The starting design was a helical minibinder of 91 residues, set against a plasmid stabilization protein from Bacillota.

Target sequence: MMFTLRFSRQAHKFLEKQPLDVRHRIRMALLELAKNPLANRQVKRLAGTDELLRLRIGDFRVVFSIEQEELLILIIAIGNRGDIYRRL

Starting binder sequence: MTEAERILEELLRRADGLLRRAYRRFRREHGNASGSAFLQAIILALVDAADGDPESPEAAEIYEAISELSDEDKRLLRRALRAYKEDLRNQ

Co-folded model of the target and the binder:
Amino acid sequence: MMFTLRFSRQAHKFLEKQPLDVRHRIRMALLELAKNPLANRQVKRLAGTDELLRLRIGDFRVVFSIEQEELLILIIAIGNRGDIYRRL
Amino acid sequence: MTEAERILEELLRRADGLLRRAYRRFRREHGNASGSAFLQAIILALVDAADGDPESPEAAEIYEAISELSDEDKRLLRRALRAYKEDLRNQ
């Protein structure tokens, strides 16, 4: 069973700004995440938080949480390393 | 004002000057951005820390400020971040 993806406004706006090849790469990685998020080797728990996780996709980072009972992955933020804070 | 923003304001009142200073700088540089925007900046600073070295001075300042929090204030921050996630879920 596959998880449903829901995007925050920031994550949605980030994707809208990307070239088509970048959007495709991120979308494919998120679809792979949705198949089995707990087995994904690019996922790391964010220390200092109770439930936030980070997915690494090349130079991009995706912050997400898993809502297990709803089969939902909430995509909280997407950015690229080093540049993510300048787009807030 | 969201629940996450109320908790953040409580944290800013309690915390030493480092977190308040980081917040004031963030607001100046981001057009008087909201408390929710600062909570997102905190999350992104934690992402940088998970990667080893913060690449931006802003992220480094935020991470240092968080690292200097008391255990009680770290718990309050975790509550704020949980509330922030719930706010996003309900959008």
């Amino acid at each position: 069973m596959m998880f449903t993806l829901r995007f925050s406004r920031q994550a949605h706006k980030f994707l809208e700004k990307q070239p088509l090849d970048v959007r495709h790469r991120i979308r494919m990685a998120l679809l792979e995440l949705a198949k089995n998020p707990l087995a994904n080797r690019q996922v790391k728990r964010l220390a200092g938080t109770d439930e936030l996780l980070r997915l690494r996709i090349g130079d991009f980072r995706v912050v997400f949480s898993i809502e297990q009972e709803e089969l939902l992955i909430l995509i909280i933020a997407i950015g690229n390393r080093g540049d993510i804070y300048r787009r807030l | 004002m969201t629940e996450a923003e109320r908790i953040l304001e409580e944290l800013l009142r309690r915390a030493d000057g480092l977190l308040r200073r980081a917040y004031r700088r963030f607001r100046r540089e981001h057009g008087n951005a909201s408390g929710s925007a600062f909570l997102q900046a905190i999350i992104l600073a934690l992402v940088d820390a998970a990667d080893g070295d913060p690449e931006s001075p802003e992220a480094a300042e935020i991470y240092e400020a968080i690292s200097e929090l008391s255990d009680e204030d770290k718990r309050l921050l975790r509550r704020a971040l949980r509330a922030y996630k719930e706010d996003l879920r309900n959008q």

All structures and binding effects described here were model predictions, and experiments might show something different.

The binder sat on the target mainly through helices 3 and 5. On helix 3, Ile43, Leu44 and Val47 covered a largely nonpolar surface that included target Leu46, Leu52, Val63 and Ile84, while binder Asp51 formed salt bridges with target Arg54 and Arg61. On helix 5, Leu88 rested against target Ser8 and Ile76, and binder Arg78, Arg82, Lys85 and Arg89 faced an acidic patch made of target Asp50, Glu51, Glu67 and Glu70.

## Candidate 1: D48A and A50Q

With D48A and A50Q swapped in, the design ended up a stronger predicted binder than the start. On helix 3, Ala48 gave up the aspartate's contact with target Tyr85. Binder Ala50 had offered a backbone hydrogen bond to target Lys44, whereas the longer Gln50 hydrogen-bonded to the backbone of target Arg45 and Ala47 and lay against target Leu46. That added reach may have helped, although this pair alone could not separate the mutations. Both were carried forward.

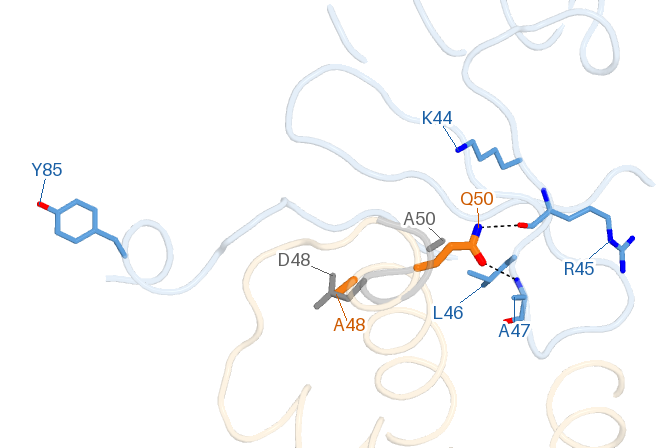
A50Q and D48A near target Lys44, Arg45, Leu46, Ala47 and Tyr85, with old side chains gray, new ones orange and target residues blue. Dashes in these pictures mark polar contacts in a single prediction; some don't hold up in repeat predictions, and the text doesn't count them.

## Candidate 2: S56R

When S56R was introduced, predicted binding held steady. Binder Ser56, in a loop, had only grazed target Ile84. Arginine reached target Asp83 and Tyr85 but also approached target Arg86, so repulsion may have offset the added contact. The running best was unchanged.

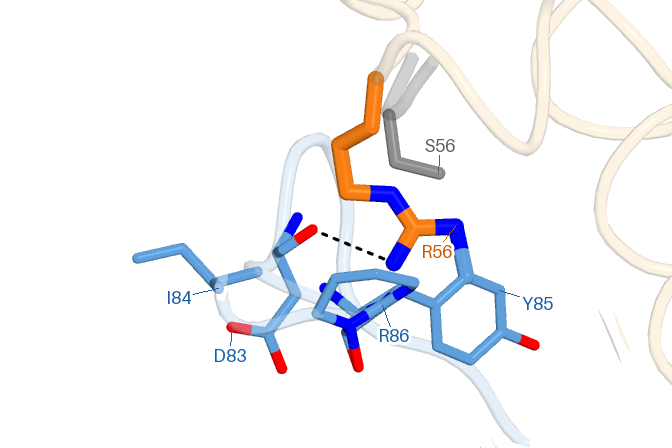
S56R beside target Asp83, Ile84, Tyr85 and Arg86.

## Candidate 3: Q50M and D53W

Computed against the running best, Q50M with D53W was flat for binding. Binder Met50 lost the glutamine's hydrogen bonds but lay against target Lys44, Leu46 and Arg54. In the following loop, Trp53 traded salt bridges with target Arg61 and Arg81 for broad contact with those residues and with Gly79, Asn80 and Ile84. Packing may have compensated for the lost polar interactions. Neither mutation was kept.

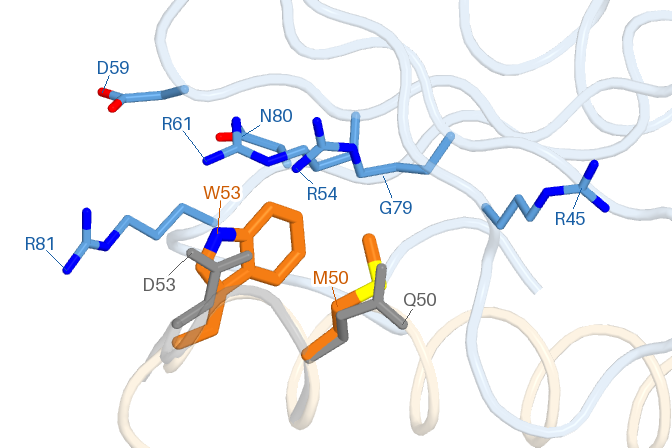
D53W and Q50M with target Arg45, Arg54, Arg61, Asn80 and Arg81.

## Candidate 4: L46H and L81Q

Together, L46H and L81Q were expected to weaken the complex. On helix 3, binder residue 46 left target Leu46 for Thr49. On helix 5, Gln81 hydrogen-bonded to the backbone of target Asp50, where leucine had only skimmed the same loop, and binder Arg78 lost its salt bridge to that aspartate. The more polar side chains may have unsettled contacts along this target loop, but neither could be blamed alone. Both were dropped.

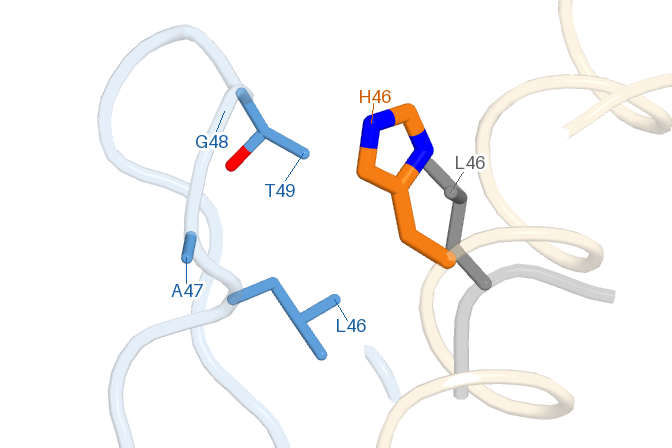
L46H beside target Leu46, Ala47, Gly48 and Thr49.

## Candidate 5: L44F and L88I

For L44F with L88I, predicted binding went up. In the running best, binder Leu44 had touched target Ala77, and the larger phenylalanine also reached Ile78 and Ile84. On helix 5, Ile88 kept the leucine's contacts with target Ser8 and Ile76 and added Leu74. Fuller coverage of the target's nonpolar strand residues was a plausible cause, at either site or both. This candidate became the running best.

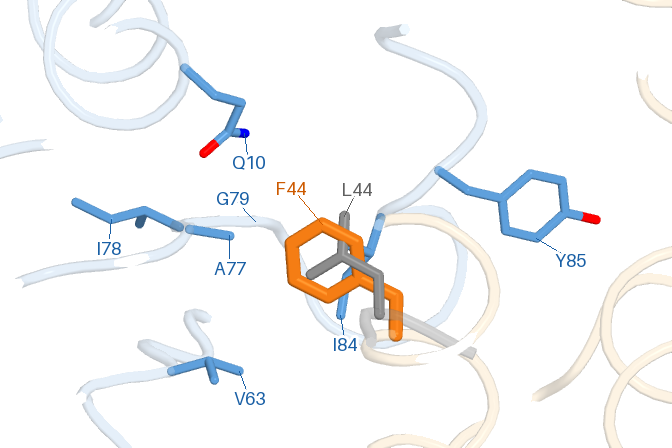
L44F among target Val63, Ala77, Ile78, Gly79 and Ile84.

## Candidate 6: Q50I and S56W

With Q50I and S56W swapped in, the design was predicted to bind much like the running best. Binder Ile50 could not make the glutamine's side-chain hydrogen bonds, but it stayed against target Leu46 and met Lys44. Binder Trp56 leaned on target Tyr85, which serine had scarcely reached. The exchange of polar for nonpolar contact appeared even, and it was not retained.

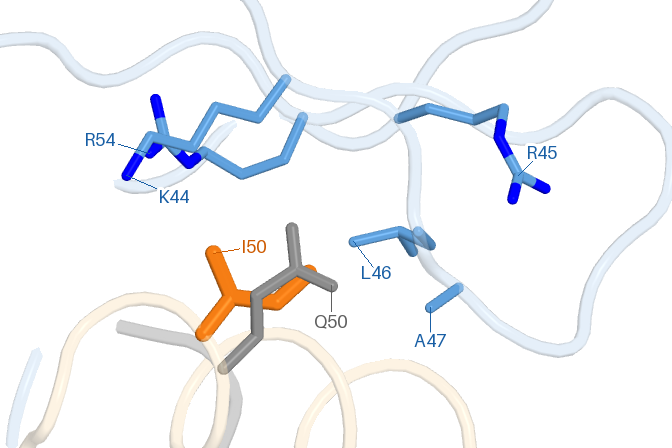
Q50I near target Lys44, Arg45, Leu46, Ala47 and Arg54.

## Candidate 7: D53W and Y84L

Introducing D53W and Y84L gave steady binding in the model. Binder Trp53 again replaced salt bridges with packing, here against target Arg61, Asn80, Arg81 and Ile84. On helix 5, the shorter Leu84 lost the tyrosine's contact with target Ile76. The effects may have been small or may have cancelled, and the running best stood.

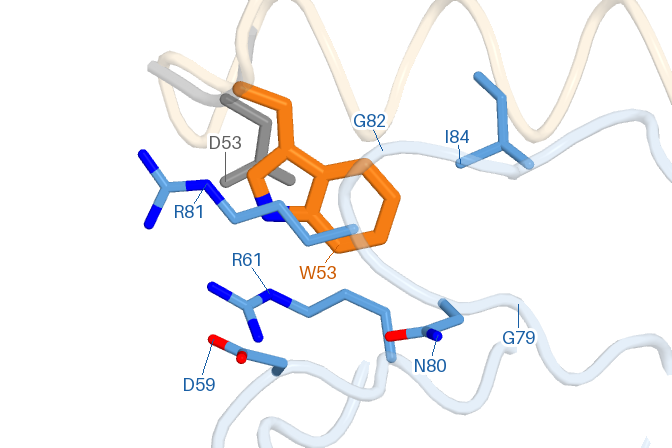
D53W with target Arg61, Gly79, Asn80, Arg81 and Ile84.

## Candidate 8: A48D

Compared with the running best, A48D was flat for computed binding. Neither alanine nor the restored aspartate held a lasting target contact from this helix 3 position. Because undoing D48A cost nothing evident, A50Q was the likelier source of the gain in candidate 1. The binder kept Ala48.

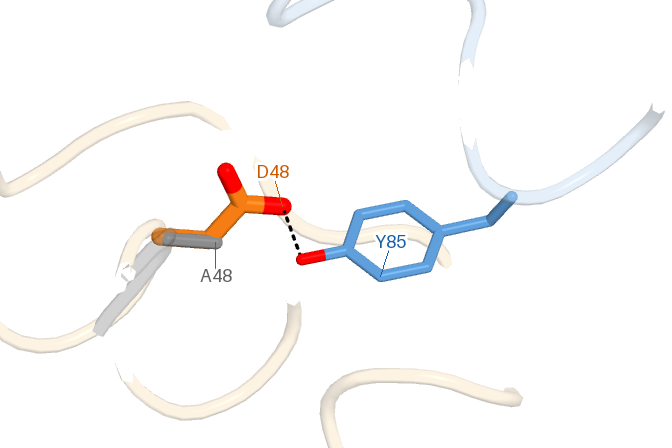
A48D shown with target Tyr85.

## Candidate 9: H30V and L46V

H30V and L46V were expected to leave the complex about as stable as before. Binder Val30, in a loop, settled against target Tyr85 and Leu88, which histidine had only brushed. Binder Val46 fell short of target Leu46 and merely grazed Ala47. Contact gained at one site may have balanced contact lost at the other. Neither mutation was carried forward.

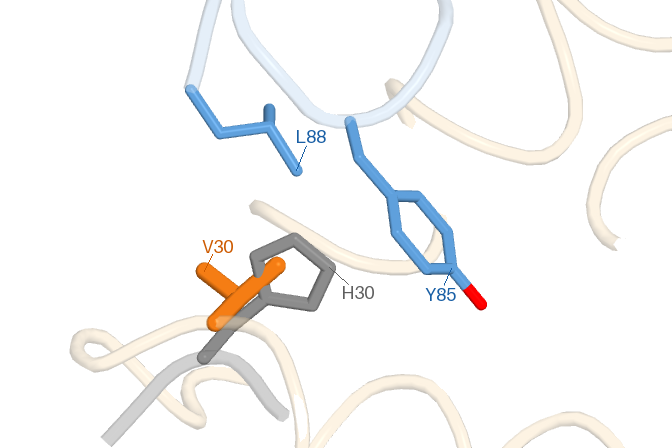
H30V beside target Tyr85 and Leu88.

## Candidate 10: I43K and D53E

For I43K with D53E, predicted binding went down sharply. Binder Ile43 had sat against target Leu52 and Val63, and lysine occupied the same site while also touching Ile76. Binder Glu53 preserved the aspartate's salt bridges with target Arg61 and Arg81. The likelier cause was therefore the cost of stripping water from a charged lysine among nonpolar residues, though I43K was not tested alone. The pair was discarded.

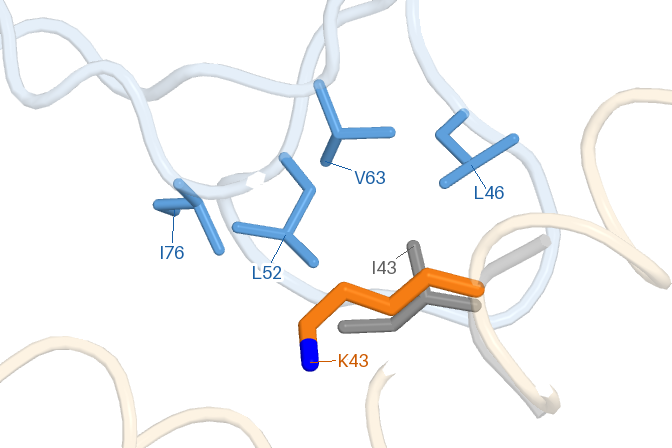
I43K among target Leu46, Leu52, Val63 and Ile76.

## Candidate 11: F44A

With F44A swapped in, modelled binding ended up about level with the running best. Binder Ala44 lost the ring's contacts with target Ala77, Ile78 and Ile84 and touched Tyr85 instead. The contacts did not explain why so large a truncation was tolerated. The result suggested that L88I had mattered in candidate 5, without establishing it. The binder retained Phe44.

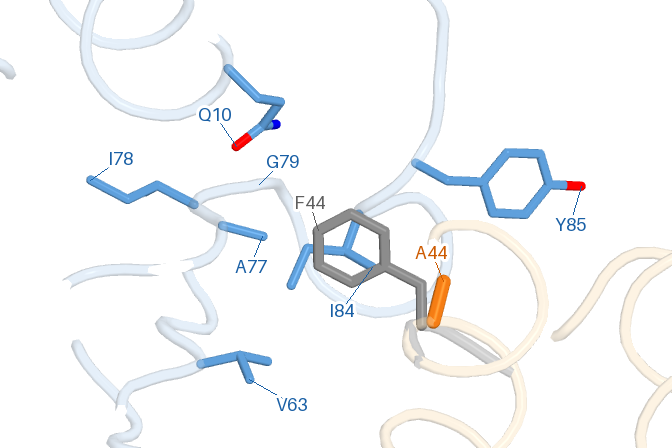
F44A with target Ala77, Ile78, Ile84 and Tyr85.

## Candidate 12: P54L

When P54L was introduced, the model showed tighter binding. Binder Pro54, in the loop after helix 3, had touched target Arg81, whereas leucine made no persistent target contact. New contacts appeared elsewhere: binder Phe26 and His30 met target Tyr85, and the His30 backbone hydrogen-bonded to target Arg87. Proline restricts the backbone, so its removal may have let the binder settle differently. This candidate became the running best.

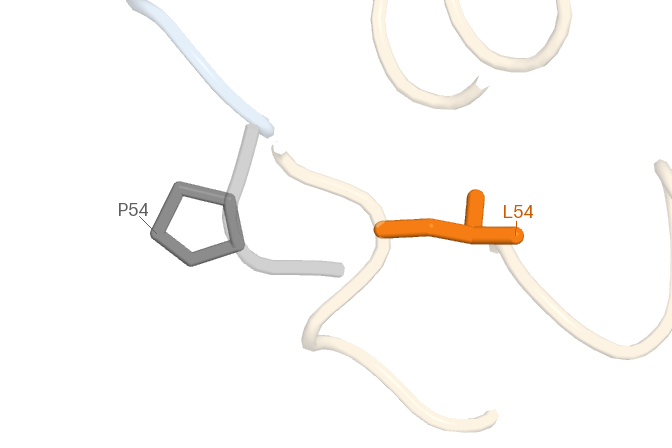
P54L, with the old binder laid onto the new pose and no target residue close enough to be drawn.

## Candidate 13: A33L

Computed against the new running best, A33L was neutral for binding. Alanine and leucine both touched target Tyr85 from this binder loop, so the extra bulk found no new partner. Binder Gly31 lost its backbone hydrogen bond to target Arg87, and binder Ala37 left target Tyr85, with no evident penalty. The mutation was not kept.

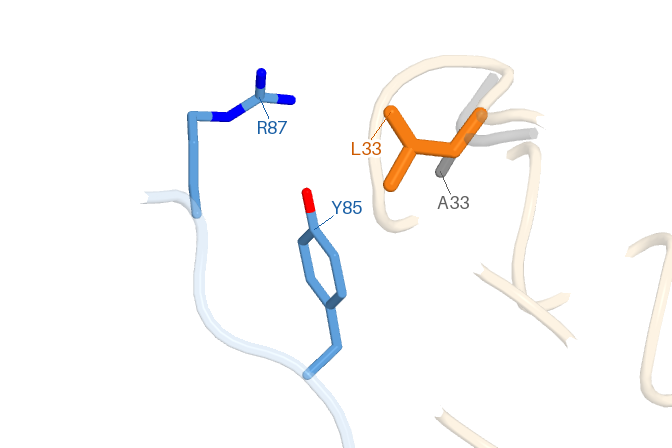
A33L near target Tyr85 and Arg87.

## Candidate 14: Q40S and E58Y

The pair Q40S and E58Y was expected to weaken the complex. On helix 3, Gln40 had lain against target Gln10, while the short serine only skimmed target Leu88. On helix 4, residue 58 moved from target Ile84 to Tyr85, gaining a backbone hydrogen bond there. Binder His30 and Gly31 also lost their hydrogen bonds to target Arg87. Either the lost reach or the rearrangement around the target's C-terminal loop could have been responsible. Both mutations were dropped.

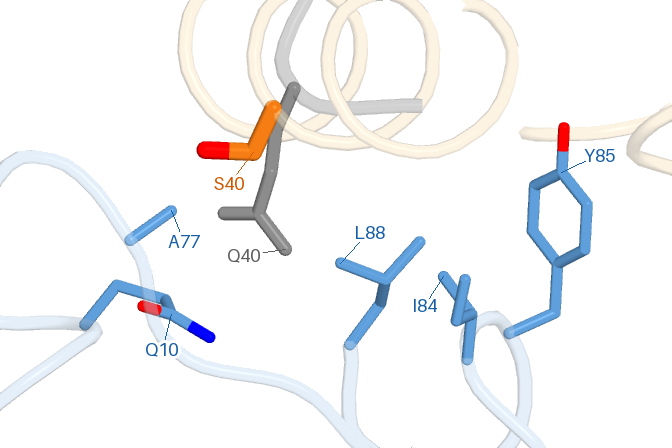
Q40S with target Gln10, Ala77, Ile84, Tyr85 and Leu88.

## Candidate 15: L46S

For L46S, predicted binding stayed put. Binder Ser46 still touched target Leu46 despite being small and polar, so this position did not appear to need a large nonpolar side chain. Polarity here was thus unlikely to explain candidate 4 by itself. The running best kept its leucine.

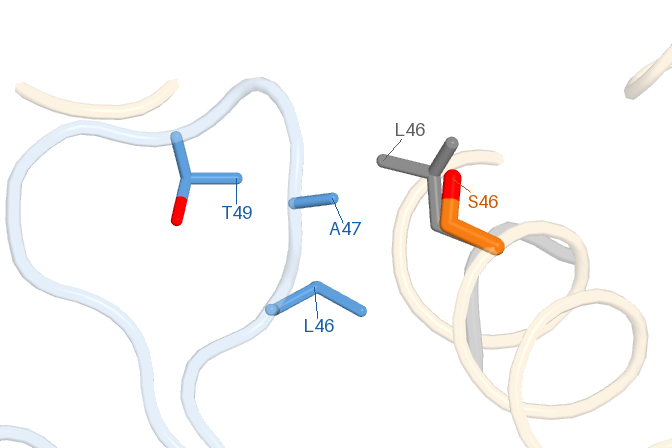
L46S beside target Leu46, Ala47 and Thr49.

## Candidate 16: A33Y

Swapping in A33Y left a design predicted to bind like the running best. Binder Tyr33 lost the alanine's contact with target Tyr85 and found no stable replacement. As in candidate 13, binder Gly31 and Ala37 parted from target Arg87 and Tyr85, respectively, suggesting that these contacts contributed little. The mutation was set aside.

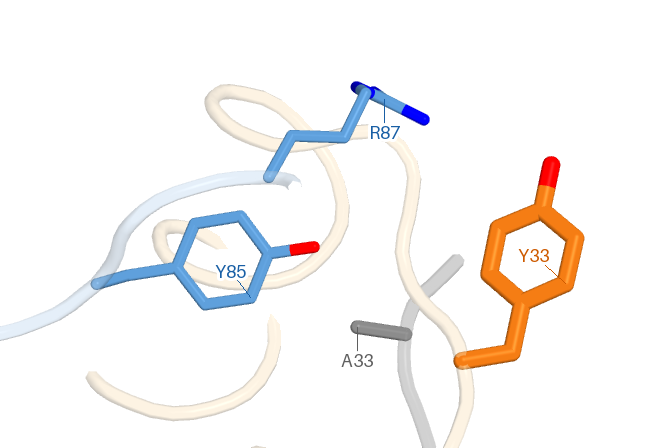
A33Y shown with target Tyr85 and Arg87.

## Candidate 17: A41I and Q50Y

Introducing A41I and Q50Y gave looser predicted binding. On helix 3, Ile41 kept the alanine's contact with target Ile84 and added Tyr85. Binder Tyr50 lay against target Lys44 and Arg54, giving up both the glutamine's hydrogen bonds and the contact with target Leu46 that methionine and isoleucine had preserved. The binder's hydrogen bonds to target Arg87 also disappeared. A poorly fitting ring or crowding at binder position 41 could have explained the loss, and neither mutation was kept.

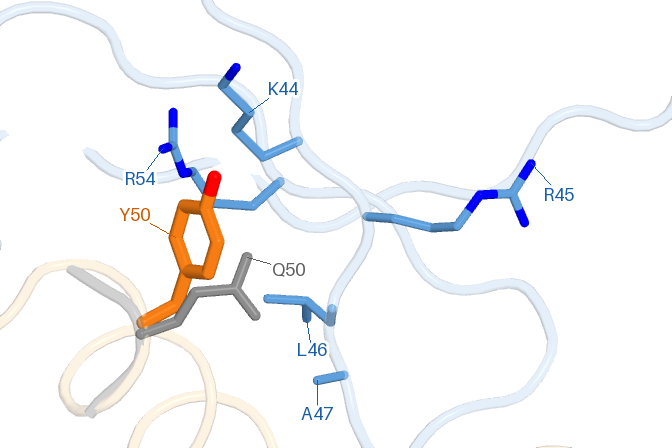
Q50Y near target Lys44, Arg45, Leu46, Ala47 and Arg54.

## Candidate 18: Q50I and R78K

Against the running best, Q50I with R78K was computed to be flat for binding. Binder Ile50 again touched target Lys44 and Leu46 without the glutamine's hydrogen bonds. On helix 5, Lys78 stayed against target Gly48 but lost the arginine's contact with Thr49 and its salt bridge with Asp50. That bridge seemed dispensable, perhaps because binder Arg82 paired with the same aspartate. The running best stood.

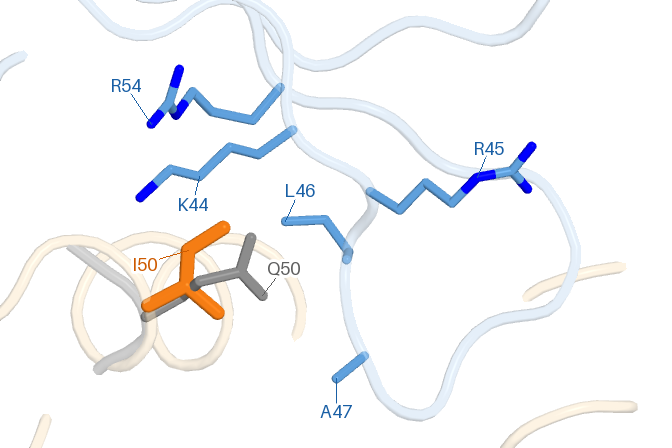
Q50I beside target Lys44, Arg45, Leu46, Ala47 and Arg54.

## Candidate 19: H30I and D53Q

For H30I with D53Q, modelled binding went down. Binder Ile30 touched target Tyr85 and Leu88 but lost the backbone hydrogen bond to Arg87. Binder Gln53 reduced the salt bridge with target Arg61 to a neutral hydrogen bond, and binder Ala41 left target Ile84. Earlier pairs had tolerated a nonpolar Val30 and an uncharged Trp53 in the binder, so no single cause was clear, though glutamine lacked the tryptophan's broad packing. The pair was discarded.

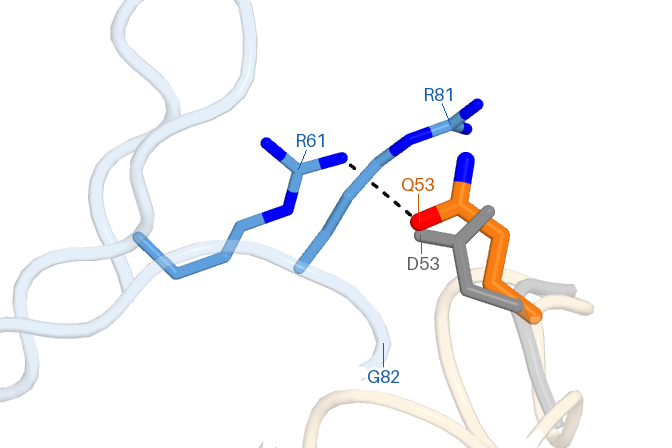
D53Q with target Arg61, Arg81 and Gly82.

## The overall best design

Candidate 12 was the best of the series. It carried L44F, D48A, A50Q, P54L and L88I, and its predicted binding was far better than that of the start, with a confidently modelled interface.

Final binder sequence: MTEAERILEELLRRADGLLRRAYRRFRREHGNASGSAFLQAIIFALVAAQDGDLESPEAAEIYEAISELSDEDKRLLRRALRAYKEDIRNQ

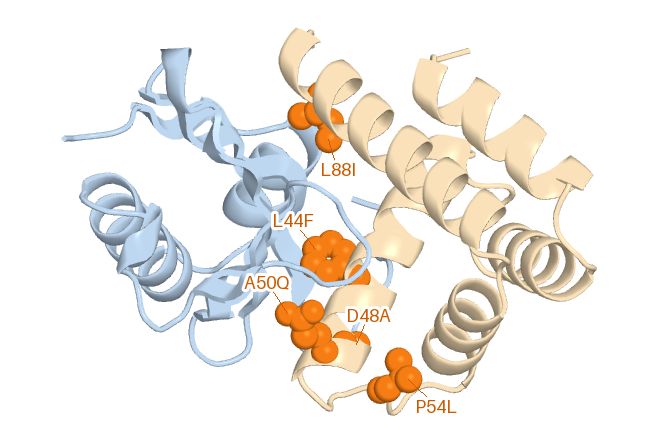
The whole final complex, with the target pale blue, the binder pale orange and the side chains that differ from the start as orange spheres.

## What the target wants from a binder

The predictions favored a nonpolar core flanked by complementary charges. In the core, binder Ile43 covered target Leu52 and Val63, and binder Ile88 covered target Leu74 and Ile76. Binder Phe44 filled the neighbouring surface, although alanine served about as well. Around them, binder Asp51 paired with target Arg54 and Arg61, while binder Arg82, Lys85 and Arg89 met the acidic patch. These charged binder residues were never varied, so their value was inferred from contacts alone.

At binder position 50, the predictions favored a side chain that reached target Leu46: glutamine, or methionine or isoleucine in the pairs tested. Binder position 53 accommodated either aspartate or a broadly packed tryptophan, and position 54 did better with leucine than proline, apparently indirectly. The substitutions tried at binder positions 33, 48 and 56 offered no clear benefit.

The predictions argued most strongly against a charge at binder position 43, with the caveat that I43K came alongside D53E. They also disfavored L46H with L81Q, Q40S with E58Y, A41I with Q50Y, and H30I with D53Q. Each of those pairs made new contacts while giving up established ones, so added contact alone was a poor guide to predicted binding.